# Redesigning a minibinder against a DUF6984 protein

A phenylalanine sat on a loop near the C-terminus of the target, a DUF6984 domain-containing protein from Burkholderiales. With a nearby tryptophan, it formed an aromatic patch among acidic side chains, and an 84-residue helical minibinder lay across it. All structures and binding effects here were computed and would need testing in the laboratory.

Target sequence: MRVRSLKDNERALLTALIAGRPRAEELLGSLANVRVEEMNDGGMGGLRFCTSDARPRRLGVQLVEKEFIDSDGVPIMVAVNLDEYGELYELDIWKVDFSSLKRFPSA

Starting binder sequence: DRLRKEAIKLLDSLYDRFERRIEAEIERRPDLRDELEELYRRARRIFSYVRAYLESTDDEAYYGEIVRRAAKKVEFLFEEVIRQ

The predicted pose of the binder on its target:
Amino acid sequence: MRVRSLKDNERALLTALIAGRPRAEELLGSLANVRVEEMNDGGMGGLRFCTSDARPRRLGVQLVEKEFIDSDGVPIMVAVNLDEYGELYELDIWKVDFSSLKRFPSA
Amino acid sequence: DRLRKEAIKLLDSLYDRFERRIEAEIERRPDLRDELEELYRRARRIFSYVRAYLESTDDEAYYGEIVRRAAKKVEFLFEEVIRQ
């Protein structure tokens, strides 16, 4: 089944990225029971946040973006994106050479 | 080297085309202006990071694939914003 709870390392990364941002308190509170789907992104670790209502949503504004370095030295870009309603939409993770992650980014 | 320069030229050309698509879409969908302007900033950063990586790496066998995937990522984000 693709829908699941956050893993500990995912929760830690999201908490660090969201802290101090607009509406951080509300967004961090929503992490308590959030369900996610792993994105079909070639092993880069991206997540799509699920809502309990099956309402279609589209990508809205980006809350935050941060650069990390993978164990192979290739930069990883990590972003938390919101939907058009301002709710968590996705954790976007991509390497600049578009290869698979070697290690999940940690704050 | 020649392969790096060709890849960067292609990347820049794809960025210019995408920029024009964003401007046109803002005119067509003024209700999405904020989201499209944010997409423009995100696409600019994506192309900037890829460009910097192409300039600094010796990974020349993959330059063309990297450019293609960068463009594809930006197009995916565009489609996510304008979802019909």

Binder helices 2 and 3 covered target W94 and F98 and reached the target loop running from R58 to Q62. Each design was made from the current lead, initially the starting binder, and compared with it. Below, residues belong to the binder unless marked as the target's.

## R42->Q, I46->A, L77->T and E80->F

These four replacements were predicted to impair binding severely, and the complex could not be modelled reliably. In the lead, I46 rested on target W94, while R42, L77 and E80 all touched target L59, and E80 also paired with target R48. No single replacement could be blamed.

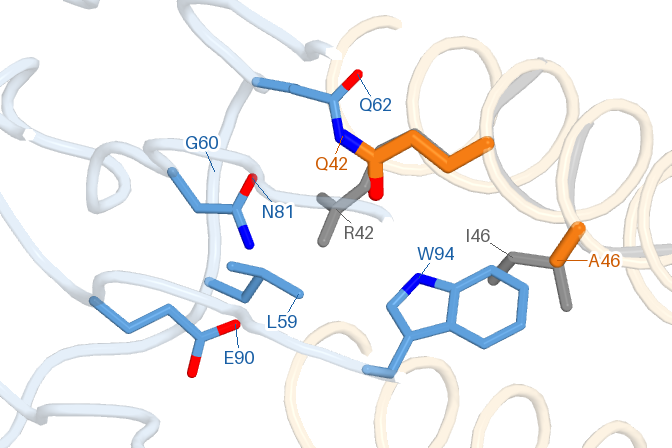
R42->Q and I46->A overlaid on the earlier pose near target L59, Q62 and W94, with old side chains gray, new ones orange and target residues blue. Only one of the repeated predictions is pictured each time, with dashes for its possible hydrogen bonds; the discussion ignores those that don't recur across predictions.

## E35->S

Computed binding went up with E35->S, which became the current lead. The glutamate in helix 2 had only grazed target L59, whereas serine hydrogen-bonded to its backbone. D31 gained a salt bridge and a hydrogen bond with target R58, and E38 reached target L59, although R42 lost that contact and E80 lost its bond to target Y89. A short polar side chain probably let this end of the binder settle against the loop.

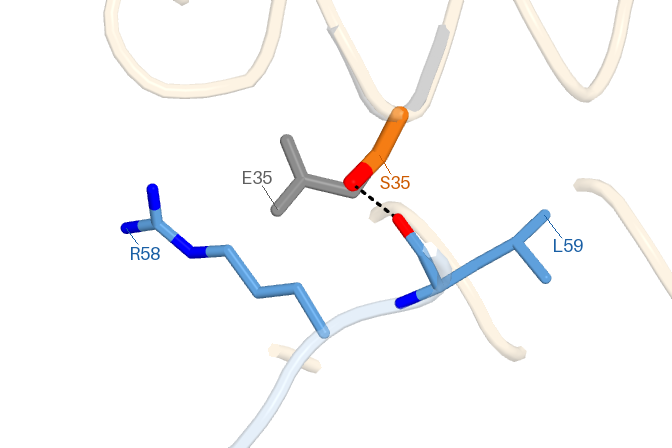
E35->S beside target R58 and L59, with the old binder overlaid on the new pose.

## S35->N, Y53->L, I66->V and A70->L

This combination gave a large predicted loss, with no dependable binding arrangement. It altered the new serine along with Y53, I66 and A70, which together covered the target's V96 to F98 stretch. Their separate effects could not be read from this design.

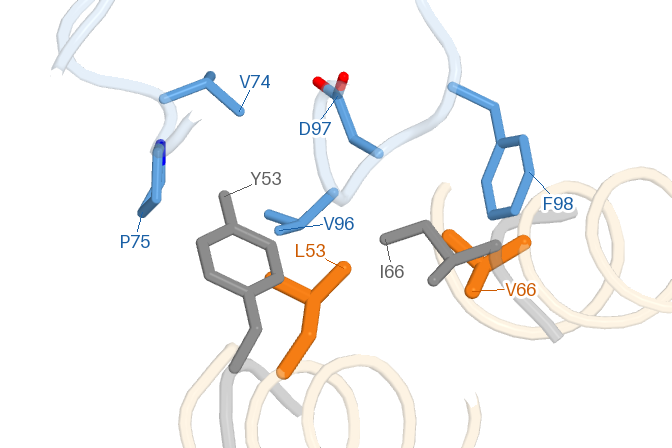
Y53->L and I66->V near target V74, P75, V96, D97 and F98.

## I66->V

Alone, I66->V was predicted to be deleterious. Valine still touched target D97 from helix 3, but Y53 lost contact with target V74 and P75. The extra carbon of isoleucine may have helped position the neighbouring helix.

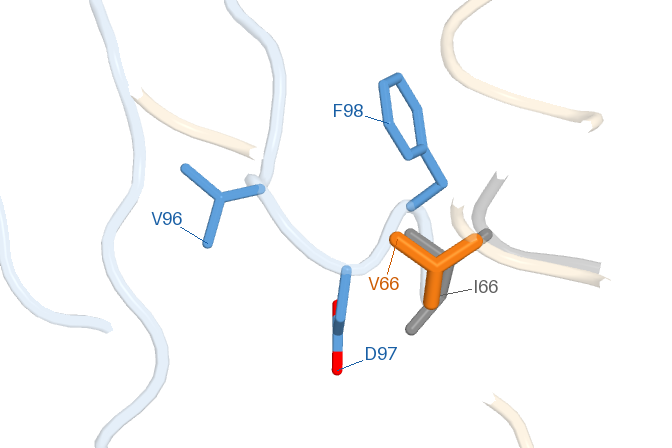
I66->V beside target V96, D97 and F98.

## Y53->L

Computed binding fell sharply with Y53->L. The tyrosine in helix 2 had spanned target V74, P75, V96 and D97, while leucine reached only the last two. V50 also came away from target W94, and I66 from target D97. A broad aromatic ring seemed to support packing that a shorter aliphatic side chain could not.

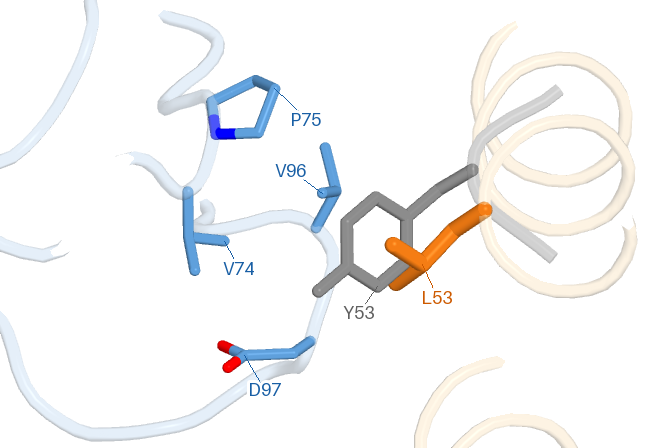
Y53->L among target V74, P75, V96 and D97.

## A70->I

The A70->I design was far inferior by the computed score. Both residues lay against target F98, and I66 even gained contact with that ring, so the contacts did not explain the loss. A branched side chain may have crowded a space suited to a methyl group.

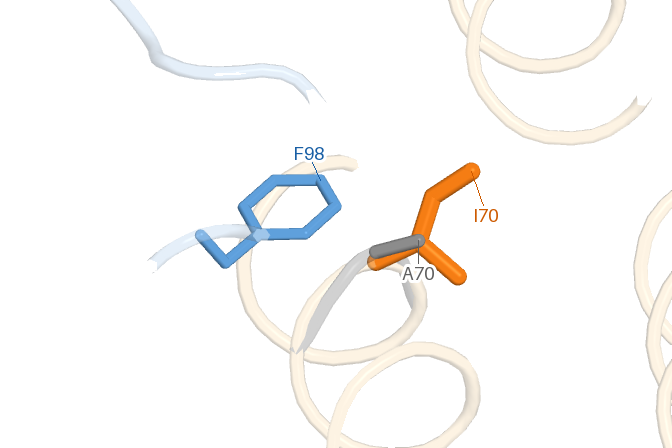
A70->I against target F98.

## K73->N

Replacement K73->N was predicted to impair binding greatly. From helix 3, lysine had laid its hydrocarbon stem along target W94 and F98 and paired its charged tip with target D92. Asparagine kept only the contact with target F98, and D31, V50 and Y53 each lost an interaction too. The position apparently needed length, positive charge or both.

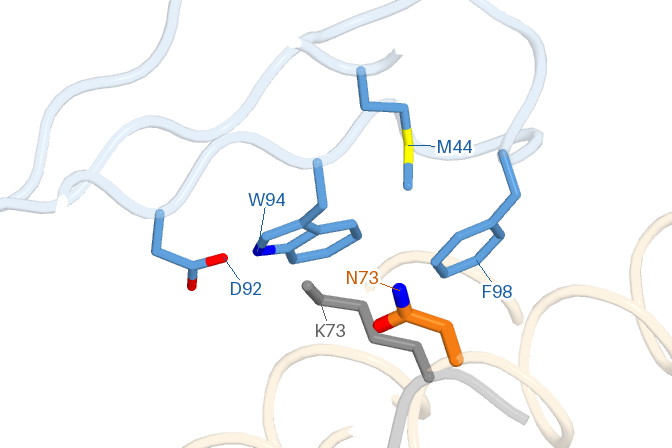
K73->N near target D92, W94 and F98.

## R45->L

A predicted loss followed R45->L. Arginine in helix 2 had formed a salt bridge with target E65, which leucine hardly reached. Removing that charge pair was the likely cause.

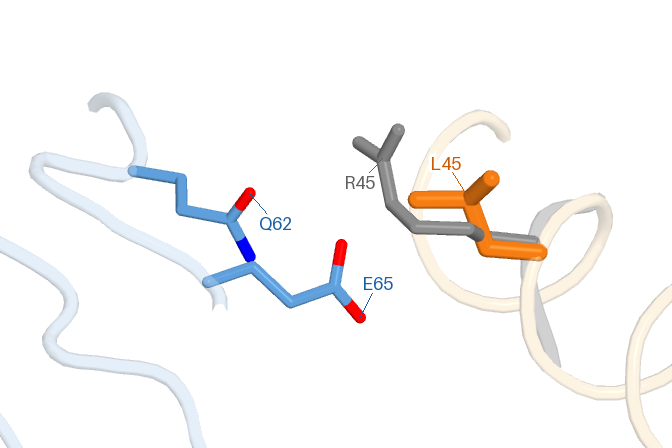
R45->L near target Q62 and E65.

## R69->I

With R69->I, computed binding went down steeply. Isoleucine remained against target F98, as arginine had been, and I66 gained contact there, while D31 lost its hydrogen bond to target R58. These changes offered no clear explanation, though a nonpolar side chain may have been a poor fit at this edge of helix 3.

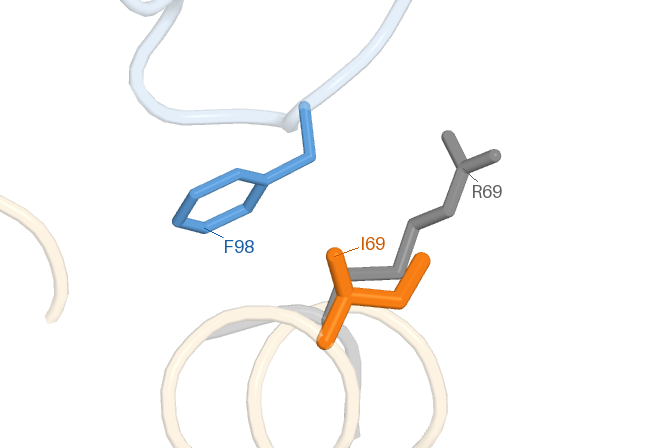
R69->I beside target F98.

## R42->E, I66->L and A70->R

Together these replacements were predicted to be strongly deleterious, and no trustworthy complex emerged. In the current lead, R42 paired with target E90 and D92, so glutamate could have brought repulsion. Arginine at position 70 also put a long side chain where alanine had met target F98, and position 66 changed shape. Any of these could have contributed.

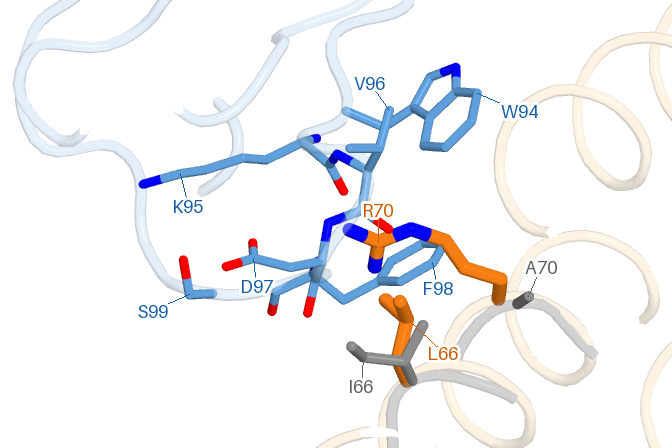
A70->R and I66->L overlaid on the earlier pose near target W94 and V96 to F98.

## S35->K, R42->K, I66->L and E80->A

This design was much inferior by the computed score, and its placement on the target was uncertain. Position 42 kept its positive charge, but the small serine by target L59 became bulky, I66 changed shape beside target D97, and the acid paired with target R48 disappeared. The cause remained unresolved.

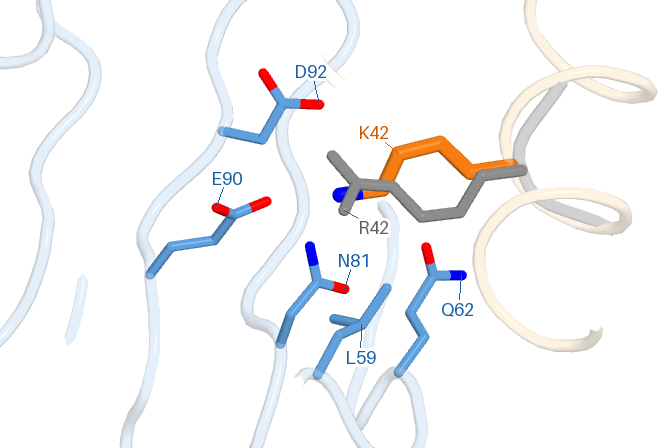
R42->K overlaid on the earlier pose near target L59, Q62, E90 and D92.

## E27->K, E38->D and E80->A

These replacements were predicted to improve binding greatly, and all were carried into the new lead. E80 had paired with target R48 but also sat near the like-charged target E90. Alanine gave up both interactions, nestled against target L59 and made a backbone hydrogen bond with it. D38 let go of target L59 but still held target V61 and the backbone of target Q62. Position 27 made no consistent contact before or after.

S35 and R42 gained contacts with target G60, while the bonds from S35 to target L59 and from D31 to target R58 vanished. Shorter side chains may have seated the loop better, but no replacement could be credited alone.

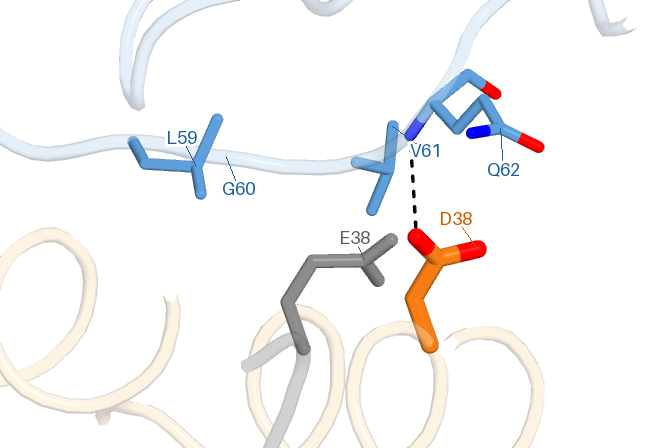
E38->D along target L59, G60, V61 and Q62.

## R29->Q, R69->M and L77->V

Computed binding dropped markedly with this set. Q29 removed a like-charge encounter with target R58, and M69 still touched target F98. However, V77 scarcely reached target L59, which leucine had covered, and S35 and D38 lost their hold on the same loop. Looser loop packing or another nonpolar residue at 69 might have been responsible.

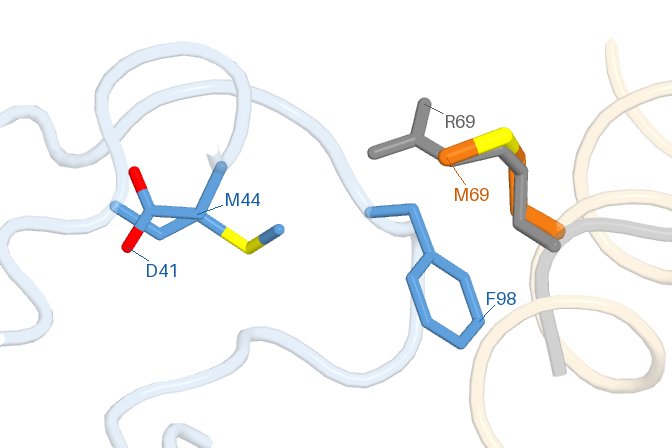
R69->M near target D41, M44 and F98.

## R42->V, Y49->R, F76->R and I82->T

These four gave a predicted gain and were kept as the current lead. R49 gave up tyrosine's contact with target W94, stayed against target M77 and added a salt bridge to target E67. F76 had been almost out of contact, whereas R76 paired with target E90 and D92, despite lying near target R48. V42 retained contact with target Q62 without arginine's hydrogen bonds, and position 82 stayed marginal. The new charge pairs plausibly helped, though neither was tested separately.

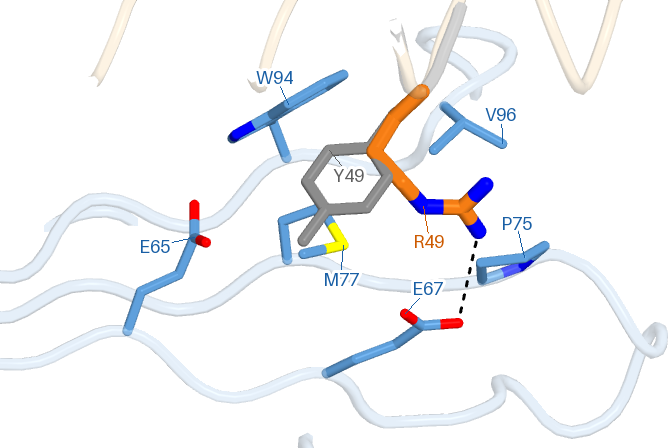
Y49->R near target E65, E67, M77 and W94.

## R45->K, R69->N and R83->M

This set was predicted to be roughly neutral and was not adopted. K45 preserved the salt bridge with target E65, consistent with charge mattering there. N69 stayed against target F98, suggesting that a polar residue could stand in for arginine. M83 gained packing along target P56 to R58 without a net benefit, although opposing effects could have cancelled.

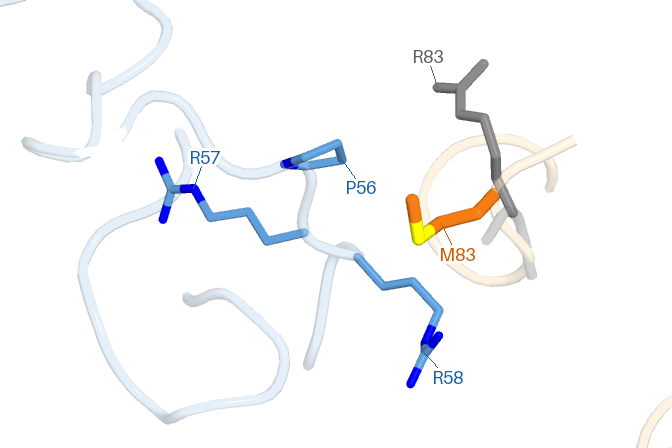
R83->M beside target P56, R57 and R58.

## R49->L, A80->D, V81->L and R83->G

Computed binding was essentially unchanged, so the current lead stayed. L49 traded the salt bridge with target E67 for packing on target W94, while R45 picked up target E67. D80 paired with target R48 and hydrogen-bonded to target Y89, but again placed an acid near target E90. L81 added a backbone hydrogen bond to target R58, and G83 remained peripheral. With S35 and K73 each losing a contact, gains and losses seemed to balance.

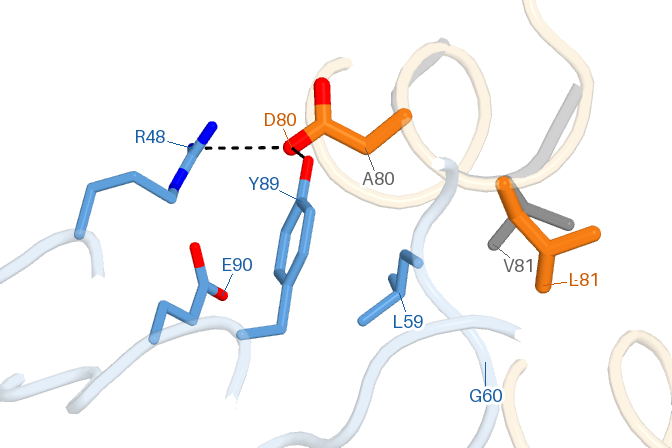
A80->D and V81->L near target R48, L59, Y89 and E90.

## The resulting design and the target's preferences

The best design carried E27->K, E35->S, E38->D, R42->V, Y49->R, F76->R, E80->A and I82->T. It was predicted to bind far better than the starting binder, with a confidently modelled interface.

Final binder sequence: DRLRKEAIKLLDSLYDRFERRIEAEIKRRPDLRDSLEDLYRVARRIFSRVRAYLESTDDEAYYGEIVRRAAKKVERLFEAVTRQ

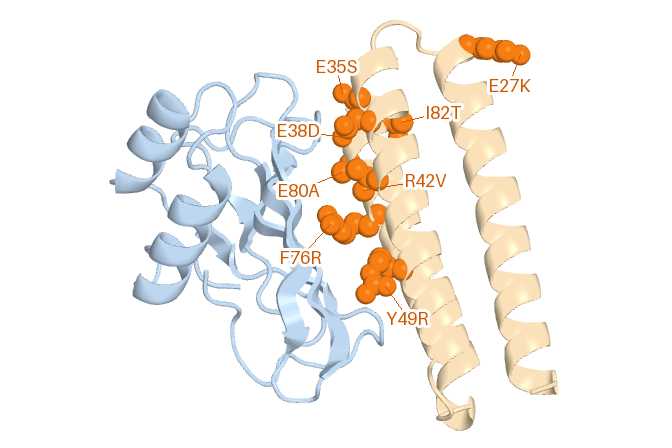
The final complex, with the target pale blue, the binder pale orange and the side chains that differ from the start as orange spheres.

Around target W94 to F98, the predictions favored a close fit: aromatic Y53, isoleucine at 66, small A70 and long, positive K73 reaching target D92. I46 and V50 completed this patch, and position 69 appeared to prefer a polar side chain.

Along the target's L59 loop, they favored compact S35 and, within combined changes, D38 and A80, with L77 and V81 supplying hydrophobic cover. Facing the target's acids, they favored a positive residue at 45 for target E65 and, less certainly, R76 for target E90 and D92. Position 49 seemed to accept either charge pairing or hydrophobic packing.

The changes to avoid, by these predictions, were shrinking Y53 or I66, enlarging A70, replacing K73 with a short neutral residue, and putting nonpolar side chains at 45 or 69.